# Interface mutations in an antibody Fv against an Abi family protein

## The covered surface and the starting design

The target is an Abi family protein from Sutterellaceae, possibly one domain of it. The antibody Fv covers a mostly helical surface and the loop between two helices. This surface is strongly charged, with lysines and arginines interspersed with acids, and a few threonines and a leucine offer polar and greasy contacts between them.

Target sequence: MKSKPEKKFNKPHTTFAEQVDKLRERGLTVLDTTKAEKQLETIGYYRLSSYFFFLEEKNSDGSRSHKFCKGATFDDAMRFYVFDQKLRLLVMEAIERIEVSLRSS

Starting design, heavy then light chain: VH: EVQLVQSGPELKKPGASVKVSCKASGYTDTNATINWVRQAPGQGLEWMGWIFADNGELTYADDFKGRFVFSLDTSVSTAYLQISSLKAEDTAVYYCERSSSTVNWGQGTLVTVSS VL: DIQVTQSPSSLSASVGDRVTITCITSTDIRKSLNWYQQKPGKVPKLLISGASTLQPGVPSRFSGSGSGTDFTLTISSLQPEDVATYYCLQTKGDTYTFGQGTKVEIK

Modelled complex:
Amino acid sequence: MKSKPEKKFNKPHTTFAEQVDKLRERGLTVLDTTKAEKQLETIGYYRLSSYFFFLEEKNSDGSRSHKFCKGATFDDAMRFYVFDQKLRLLVMEAIERIEVSLRSS
Amino acid sequence: EVQLVQSGPELKKPGASVKVSCKASGYTDTNATINWVRQAPGQGLEWMGWIFADNGELTYADDFKGRFVFSLDTSVSTAYLQISSLKAEDTAVYYCERSSSTVNWGQGTLVTVSS
Amino acid sequence: DIQVTQSPSSLSASVGDRVTITCITSTDIRKSLNWYQQKPGKVPKLLISGASTLQPGVPSRFSGSGSGTDFTLTISSLQPEDVATYYCLQTKGDTYTFGQGTKVEIK
């Protein structure tokens, strides 16, 4: 069951250090701060936010608690991201092969 | 569950080289970091640096730039620490630590450098 | 490099005592500090990440606090199995730094 955030939570000038602070305040385990900051810089908070959302506890009424499940880690989100990126590359390759085949007809 | 098995103890003379291996077994994922940590006899922990298992990106602590080289062989799920031009002060236990959603430590490799 | 000063270097306390260990950093590292436990003859174990986040399976008598430059690990009621050396690790800089360690013993 997929859920996509409808709102952007970022501030235009939020630093990567501030992003890590906010994730920790919400209960996310971040073991290696510098690694997390580099990954936020490379990938972007917005792109990772869908995977962070998946790790959140829901309130009893189904609304966002903005708190991470106990034991959730930044690396959990990264594992989901890496898996999804690998899947997207395989799908993109398949679409490209179909597109080339259609053009050569 | 991930288990890390390091290579056995090494006895070396000053000026020699050593290569410590750290093999991961069990479930592994590509977003893992291998940290290298040194502990001289009776001393505290020293963070040496890390290498990212997915792409080999790495960082060395300032005191470990030069003679210390991290590398990976992904075909056998093994990280390596190579130390060249060994000095007596390199005598220590060298740990690898794999950090992802779980944190696992190797058992340590004692490297002894003596004439 | 970010310098980390850990104190005390050792302490001896009775079972049930409150134990406090302090790490001070040379620059503001926000909450980027981990605490590790190393029992004699064993490999290190992560207790606390991000200054205050207790890791799964770690007894609730362990707690961490602090932000910026001053950080504290507290054992609310020392137990015999807590005999170990404790280390903080700053993870804010481009490279990381362990404190020198605090050896905790039972009187």
């Amino acid at each position: 069951m997929k859920s996509k955030p409808e709102k952007k939570f970022n501030k235009p000038h939020t630093t990567f250090a501030e992003q890590v602070d906010k994730l920790r305040e919400r209960g996310l385990t971040v073991l290696d701060t510098t690694k997390a900051e580099k990954q936020l810089e490379t990938i972007g908070y917005y792109r990772l936010s869908s995977y962070f959302f998946f790790l959140e506890e829901k309130n009893s009424d189904g609304s966002r608690s903005h708190k991470f499940c106990k034991g959730a880690t930044f690396d959990d989100a990264m594992r989901f991201y890496v898996f999804d990126q690998k899947l997207r590359l395989l799908v993109m390759e398949a679409i490209e092969r179909i597109e080339v085949s259609l053009r050569s007809s | 569950e991930v288990q890390l098995v390091q290579s056995g103890p090494e006895l070396k003379k000053p000026g020699a080289s050593v290569k410590v291996s750290c093999k991961a077994s069990g479930y592994t994922d590509t977003n893992a970091t291998i940290n290298w940590v040194r502990q001289a006899p009776g001393q505290g922990l020293e963070w040496m640096g890390w290498i990212f298992a997915d792409n080999g990106e790495l960082t060395y602590a300032d005191d470990f730039k030069g003679r210390f080289v991290f590398s990976l062989d992904t075909s056998v799920s093994t990280a390596y620490l190579q130390i060249s031009s060994l000095k007596a002060e390199d005598t220590a236990v060298y740990y690898c630590e794999r950090s992802s959603s779980t944190v696992n430590w190797g058992q340590g490799t004692l490297v002894t450098v003596s004439s | 490099d970010i310098q980390v000063t850990q104190s005390p270097s050792s302490l001896s306390a009775s079972v049930g005592d409150r134990v406090t260990i302090t790490c001070i950093t040379s620059t503001d590292i926000r909450k980027s500090l981990n605490w590790y436990q190393q029992k004699p003859g064993k490999v290190p174990k992560l207790l606390i990440s991000g200054a205050s986040t207790l890791q799964p399976g770690v007894p609730s008598r362990f707690s961490g606090s602090g932000s910026g430059t001053d950080f504290t690990l507290t054992i609310s009621s020392l137990q015999p199995e807590d005999v170990a050396t404790y280390y903080c690790l700053q993870t804010k800089g481009d490279t990381y730094t362990f404190g020198q360690g605090t050896k905790v013993e039972i009187k």

Structures and outcomes alike were computed, not measured: each mutant was judged on its modelled complex with the target. Residues are numbered sequentially along each chain. H: and L: mark the binder's heavy and light chains, and residues without a prefix belong to the target.

In the starting model, H:D29 formed a salt bridge with R79, H:E57 with K38, L:R30 with D21 and L:K92 with E37. H:N31 hydrogen-bonded to Q39 and D75. L:S32 and L:T91 bonded to T33, and L:Y96 packed against D32 and T34. Each mutant below was built on the best design so far, and its mutations were kept only if it ranked higher.

## H:D29Q/L:S32E/L:D94G

This mutant changed CDR-H1, CDR-L1 and CDR-L3. Predicted binding was essentially unchanged, and the starting design was kept. H:Q29 lost the salt bridge with R79, as expected of an uncharged side chain. L:E32 kept its bond to T33 and gained a salt bridge with R24, though it sat near the like-charged D21. L:G94 gave up a slight contact with T34. Gains and losses may have roughly cancelled.

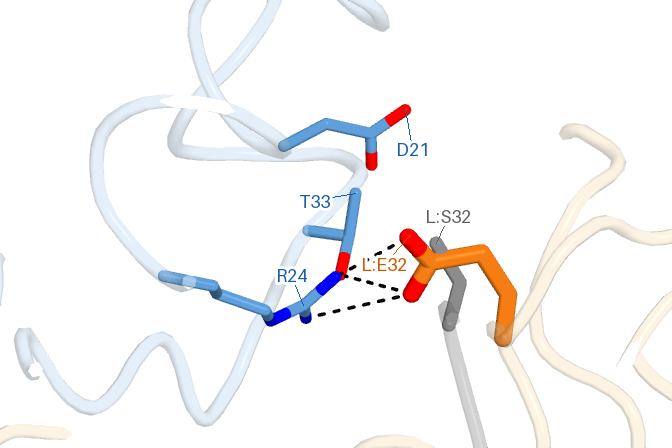
Close-up of L:S32E with target residues D21, R24 and T33; the old side chain is gray, the new one orange and the target blue. These views use one predicted model apiece and draw its polar contacts as dashes; only those that persist from model to model count as bonds in the text.

## L:R30G/L:T53Q/L:G93L/L:Y96R

These four mutations spanned all three light-chain CDRs. The mutant ranked lower than the starting design. L:G30 has no side chain to replace the arginine's packing and salt bridge at D21, a likely part of the loss. L:L93 no longer made its backbone hydrogen bond to T34. On the other side, L:Q53 packed against T29, and L:R96 exchanged tyrosine packing for a salt bridge with D32.

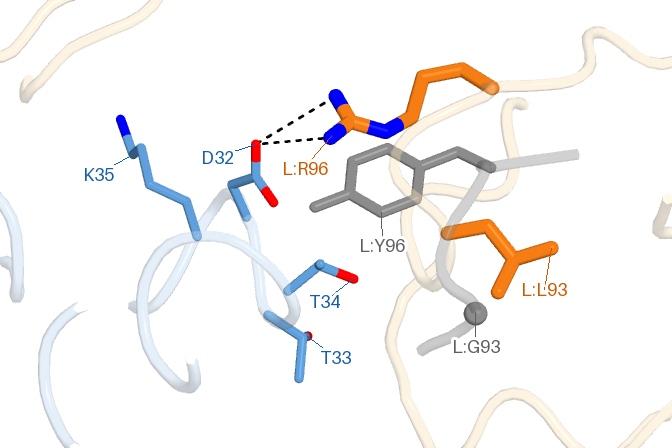
Close-up of L:Y96R and L:G93L with target residues D32, T33, T34 and K35.

## H:D29E/H:T59I/L:Y96F

The mutations fell in CDR-H1, CDR-H2 and CDR-L3. The modelled interface deteriorated greatly. H:D29 had paired with R79 and L:Y96 had packed against D32 and T34, while H:T59 had no steady contact. The model did not place this mutant reliably, so its contacts cannot explain the drop, even though two of the changes were chemically mild.

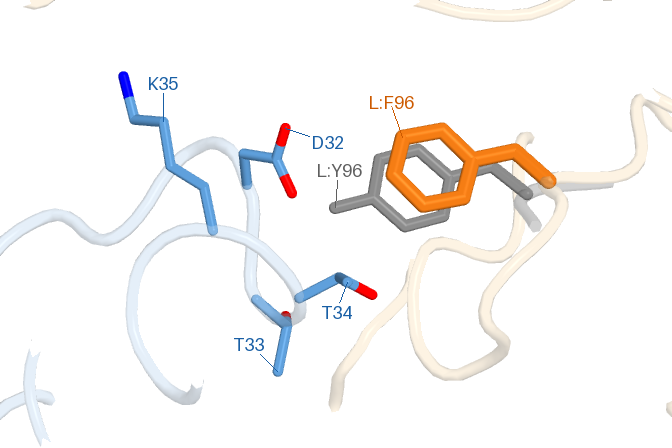
Close-up of L:Y96F with target residues D32, T33, T34 and K35.

## H:S100M/H:S101G/L:Y96L

Two neighbours in CDR-H3 changed along with L:96 in CDR-L3. Predicted binding was reduced. H:M100 packed against D75, M78 and R79, where serine had made only slight contact. H:G101 lost the bond to D76 but made a backbone one to D75. L:L96 kept only traces of the tyrosine's packing, and H:N31 lost its bonds to Q39 and D75. The added bulk in CDR-H3 apparently did not repay those polar losses.

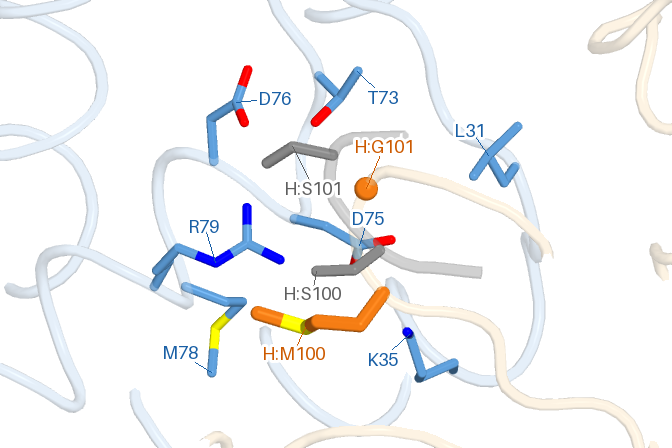
Close-up of H:S101G and H:S100M with target residues L31, K35, T73, D75, D76, M78 and R79.

## H:S99N/H:S100R/L:K31L/L:Y96R

This mutant altered CDR-H3, CDR-L1 and CDR-L3. It ranked far lower than the starting design. The two serines and L:K31 had made only slight contacts, with L31, K35, D75, R79 and R24 between them; L:Y96 had packed against D32 and T34. No trustworthy arrangement emerged for the new side chains, leaving the cause open.

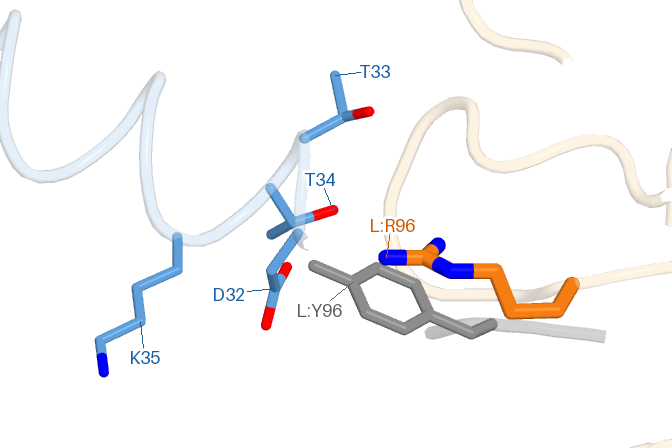
Close-up of L:Y96R with target residues D32, T33, T34 and K35.

## H:Y27F/L:R30N/L:G50S

Here CDR-H1, CDR-L1 and CDR-L2 each took one mutation. The modelled interaction became much weaker. L:N30 still bonded to D21, but without the arginine's charge, which may have contributed. H:F27 made only slight contact with R79, where tyrosine had packed. L:S50 gained a hydrogen bond to R24, and L:K92 lost its backbone bond to T34.

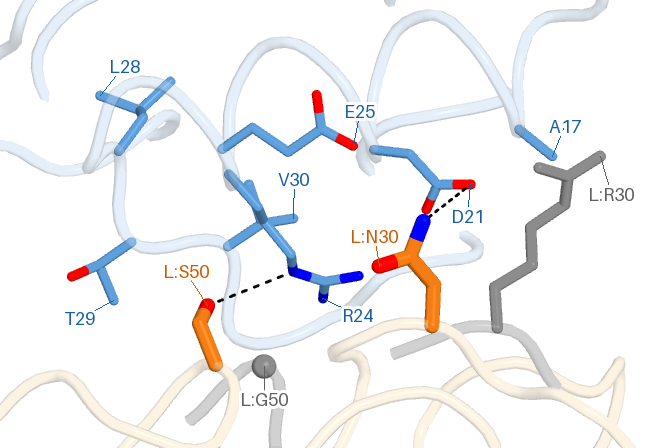
Close-up of L:R30N and L:G50S with target residues A17, D21, R24, E25, L28, T29 and V30.

## H:S99G/L:S32Q/L:T91I/L:Y96E

One mutation lay in CDR-H3 and three in the light-chain CDRs. Predicted binding was greatly reduced. In the starting design, L:S32 and L:T91 bonded to T33, and L:Y96 packed beside D32 and T34. The mutant's pose was too uncertain to trace contacts. An acid at L:96 would, however, be expected to suit the neighbourhood of D32 poorly.

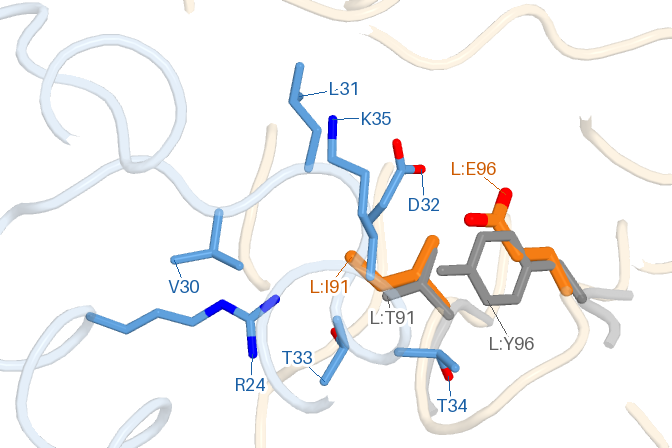
Close-up of L:T91I and L:Y96E, the mutant laid onto the earlier design's pose, with target residues R24, V30, L31, D32, T33, T34 and K35.

## H:S99Y/L:T53V/L:Y96K

These mutations sat in CDR-H3, CDR-L2 and CDR-L3. The modelled interface improved, and all three were carried forward in the new best design so far. H:Y99 packed against L31, which serine had only grazed. L:K96 replaced tyrosine packing with a salt bridge to D32, while L:V53 remained in slight contact with T29. H:S101 lost its bond to D76. Opposite charges at L:96 and D32, plus an aromatic ring on L31, plausibly account for the gain, though the model does not separate them.

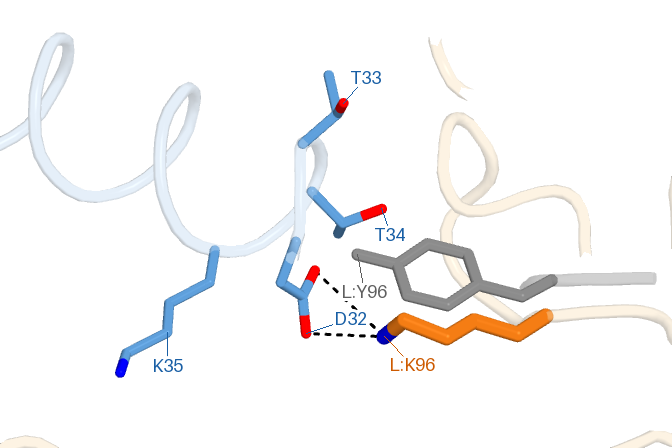
Close-up of L:Y96K with target residues D32, T33, T34 and K35.

## H:Y27S/H:Y99E/H:S100F/L:S49W

Three heavy-chain CDR positions changed, along with framework position L:49. The mutant ranked far below the best design so far. H:E99 lost the packing on L31 and sat near D32, probably an unfavourable pairing of like charges. H:S27 lost its slight contact with R79. L:W49 packed broadly across R24 and L28 to L31, and H:F100 against D75 and R79, but this extra contact did not rescue the mutant.

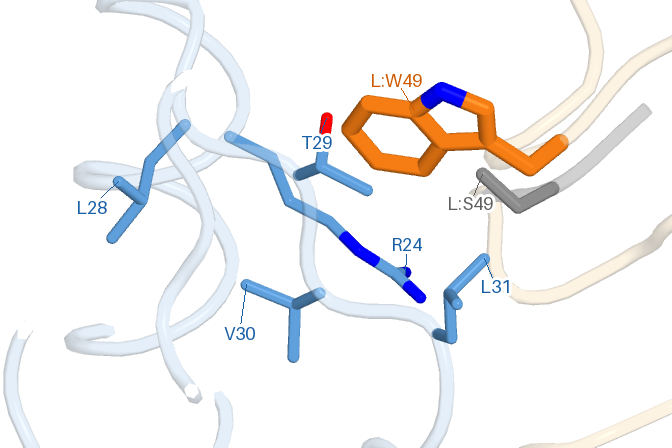
Close-up of L:S49W with target residues R24, L28, T29, V30 and L31.

## H:Y99N/L:S32Y/L:S49A

The mutations touched CDR-H3, CDR-L1 and the light-chain framework. The modelled interface deteriorated severely. Before the change, H:Y99 packed against L31, L:S32 bonded to T33, and L:S49 lightly met T29 and L31. The new complex was not predicted with confidence, so which of these contacts mattered is unresolved.

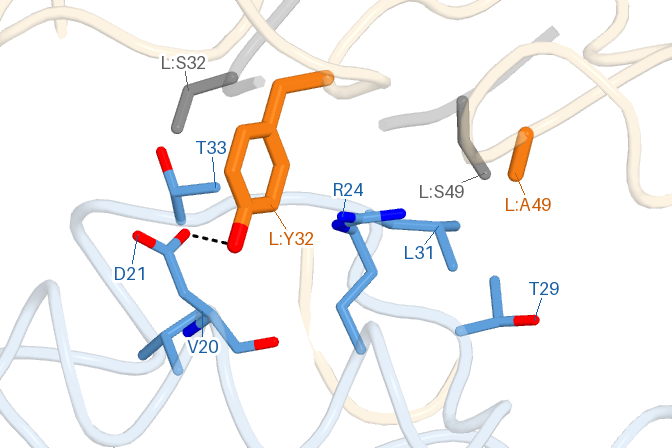
Close-up of L:S32Y and L:S49A with target residues V20, D21, R24, T29, L31 and T33.

## H:W50S/L:Q55L/L:K92D

CDR-H2, CDR-L2 and CDR-L3 each changed at one position. Predicted binding was reduced. H:S50 lost the tryptophan's packing against T34 and K35. L:D92 turned a salt bridge with E37 into a clash of like charges, a probable cost, although it found K11 instead. L:T91 also lost its backbone bonds to T34, and L:L55 lost a slight contact with L31.

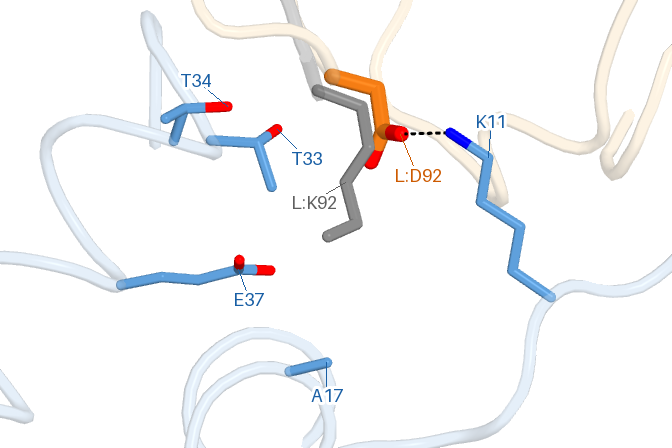
Close-up of L:K92D with target residues K11, A17, T33, T34 and E37.

## H:A32L/H:T102G/L:R30K/L:K96I

Two heavy-chain and two light-chain CDR positions were altered. The mutant ranked far lower. L:R30 and L:K96 had held salt bridges with D21 and D32; H:A32 and H:T102 had made slight contacts with K35 and L31. The modelled pose was unreliable, but isoleucine certainly cannot keep a charge pairing with D32.

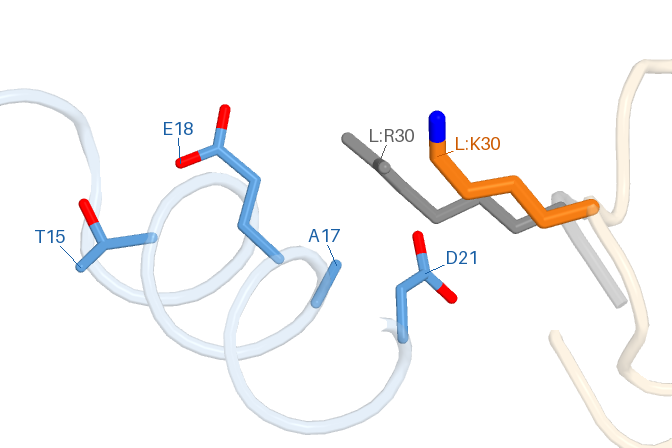
Close-up of L:R30K with target residues T15, A17, E18 and D21.

## H:S100Q/L:S49N/L:K92E/L:G93K

CDR-H3, the light-chain framework and CDR-L3 were changed. The modelled interaction became weaker. L:E92 lost both the salt bridge with E37 and the backbone bond to T34, consistent with reversed charge beside an acid. L:K93 also lost its backbone bond to T34. Gains included H:Q100 packing against D75 and L:N49 bonding to R24 and the backbone of V30.

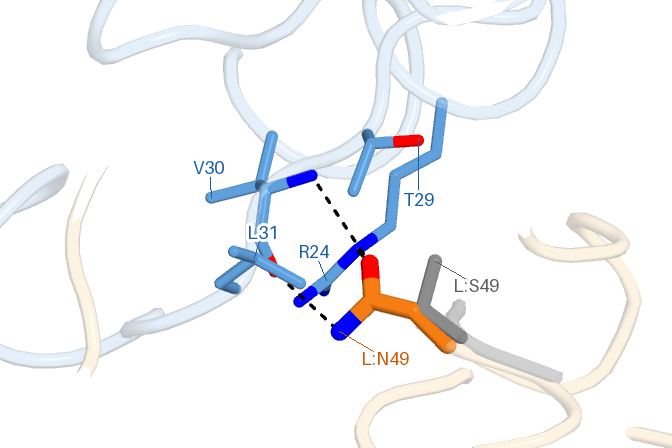
Close-up of L:S49N, the old binder laid onto the new pose, with target residues R24, T29, V30 and L31.

## H:A32G/H:Y99H/L:R30K/L:Q55N

These mutations covered CDR-H1, CDR-H3, CDR-L1 and CDR-L2. The mutant ranked lower than the best design so far. H:H99 only grazed L31, D32 and K35, whereas tyrosine had packed against L31. L:K30 kept the salt bridge with D21 but not the arginine's packing on A17 and D21. Lost packing may explain the result. H:G32 and L:N55 each gave up a slight contact.

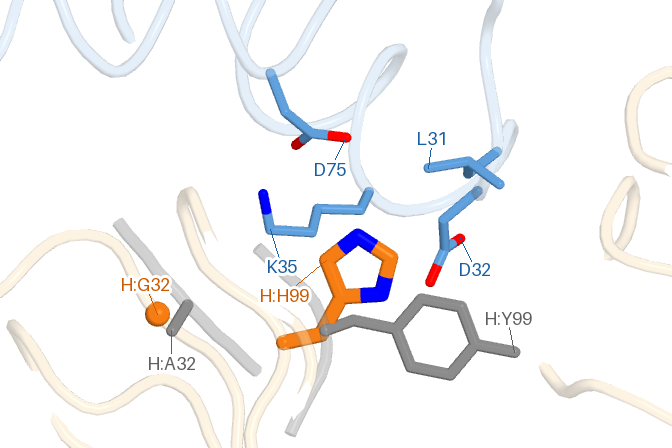
Close-up of H:Y99H and H:A32G, the old binder laid onto the new pose, with target residues L31, D32, K35 and D75.

## H:Y27W/H:W50Q/L:S32T/L:D94N

Two mutations lay in heavy-chain CDRs and two in light-chain CDRs. Predicted binding fell sharply. H:Q50 lost the packing against T34 and K35, the clearest direct loss. L:T32 still packed against T33 but no longer hydrogen-bonded to it. H:W27 and L:N94 touched R79 and T34 as lightly as their predecessors.

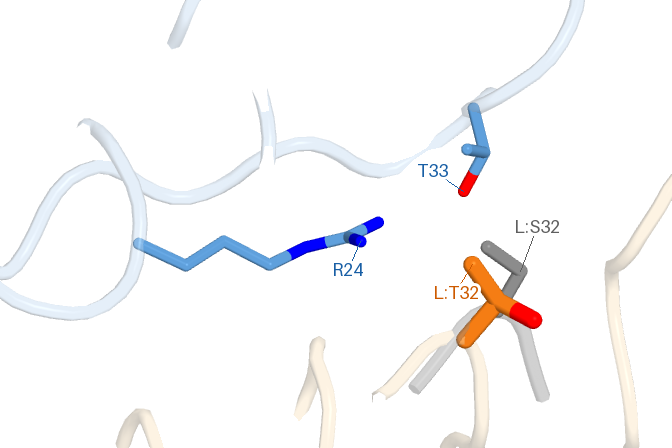
Close-up of L:S32T with target residues R24 and T33.

## H:E57Q/H:S100Y/L:R30N

The changes were in CDR-H2, CDR-H3 and CDR-L1. The modelled interface became far worse. Two salt bridges disappeared, H:E57 with K38 and L:R30 with D21, and the loss of both charges is a reasonable explanation. L:N30 retained a hydrogen bond to D21. H:Y100 packed against D75 and R79, but H:N31 lost its bond to D75.

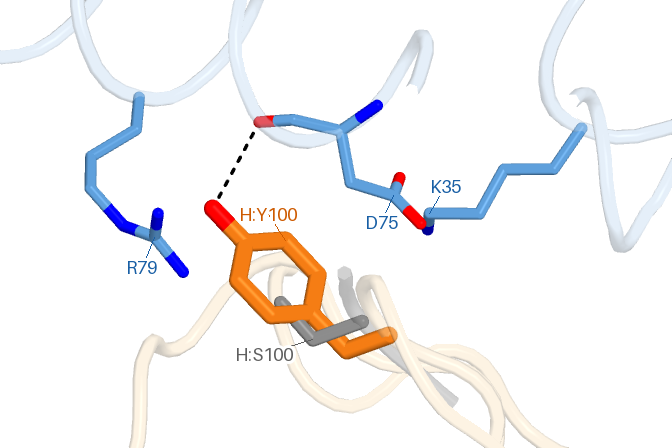
Close-up of H:S100Y with target residues K35, D75 and R79.

## H:T30D/H:F52Y/H:S101N/L:K96H

Three heavy-chain CDR positions and L:96 changed. The mutant ranked lower. L:H96 had no steady contact in place of the lysine's salt bridge with D32, perhaps because histidine is often uncharged. H:D30 lost a slight contact with K86. H:Y52 gained a bond to D32, and H:N101 packed against R79 while still bonding to it.

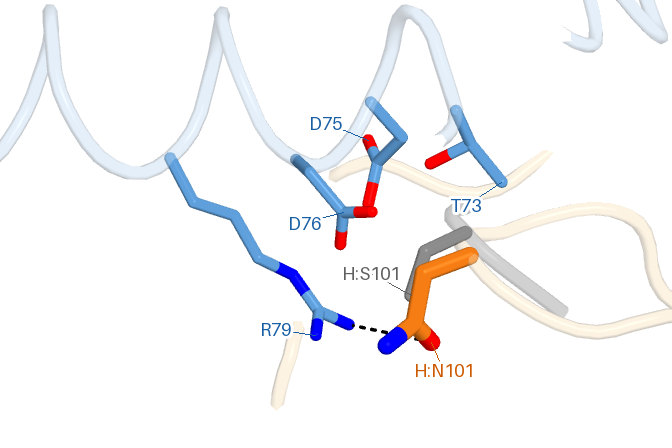
Close-up of H:S101N with target residues T73, D75, D76 and R79.

## H:N31D/H:T33S/H:I34L/H:T102G

Three mutations clustered in CDR-H1 and one lay in CDR-H3. Predicted binding improved, and all four were carried forward in the new best design so far. H:D31 formed a salt bridge with K35 and kept its bond to Q39, despite lying near D75 and losing its packing on M78. The new charge pairing probably helped. H:S33 and H:G102 made only slight contacts, and H:L34 none. H:F52 also gained packing against K38 and Q39.

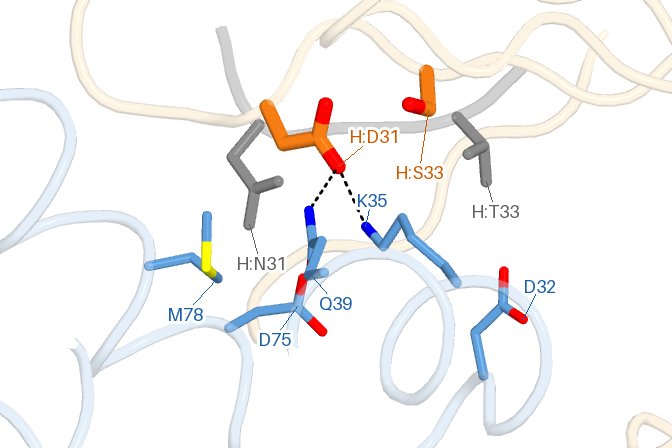
Close-up of H:N31D and H:T33S with target residues D32, K35, Q39, D75 and M78.

## The final design

The last mutant was the best overall and ranked far higher than the starting design. It carries H:N31D/T33S/I34L/S99Y/T102G and L:T53V/Y96K.

Final design, heavy then light chain: VH: EVQLVQSGPELKKPGASVKVSCKASGYTDTDASLNWVRQAPGQGLEWMGWIFADNGELTYADDFKGRFVFSLDTSVSTAYLQISSLKAEDTAVYYCERYSSGVNWGQGTLVTVSS VL: DIQVTQSPSSLSASVGDRVTITCITSTDIRKSLNWYQQKPGKVPKLLISGASVLQPGVPSRFSGSGSGTDFTLTISSLQPEDVATYYCLQTKGDTKTFGQGTKVEIK

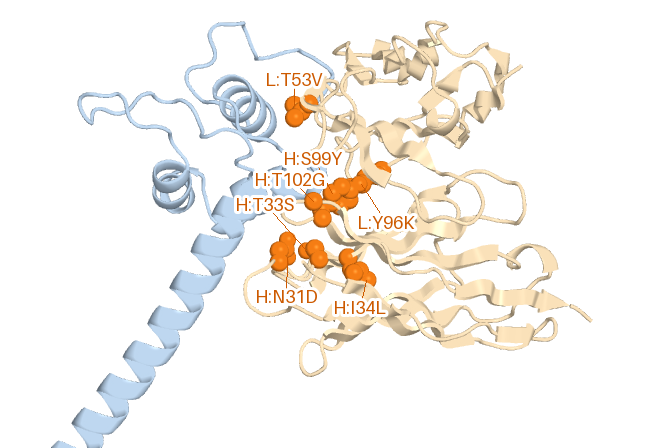
The whole final complex, with the target pale blue, the binder pale orange and the side chains that differ from the start shown as orange spheres.

## What this target wants from a binder

The predictions favor matching the target's charges one by one. No mutation was modelled alone, so these lessons remain tentative.

On the light chain, they favor lysine at L:96 facing D32; every other residue modelled there came in a lower-ranked design, including arginine, which also reached D32. Arginine at L:30 suits D21 and A17, and glycine, asparagine and lysine all appeared in poorer mutants. L:K92 suits E37, and acids there ranked lower. Small, polar L:S32 and L:T91 serve T33 and T34, although glutamate at L:32 was tolerated in one mutant.

On the heavy chain, acids at H:31 and H:57 suit K35 and K38. H:D29 pairs with R79, but its loss was once tolerated. The predictions also favor an aromatic tyrosine at H:99 on L31, and tryptophan at H:50 beside T34 and K35.

What to avoid is acid facing D32 or E37, loss of the charges at L:30 and H:57, and bulk at H:100 for its own sake: larger side chains there often gained packing, yet never in a higher-ranked mutant.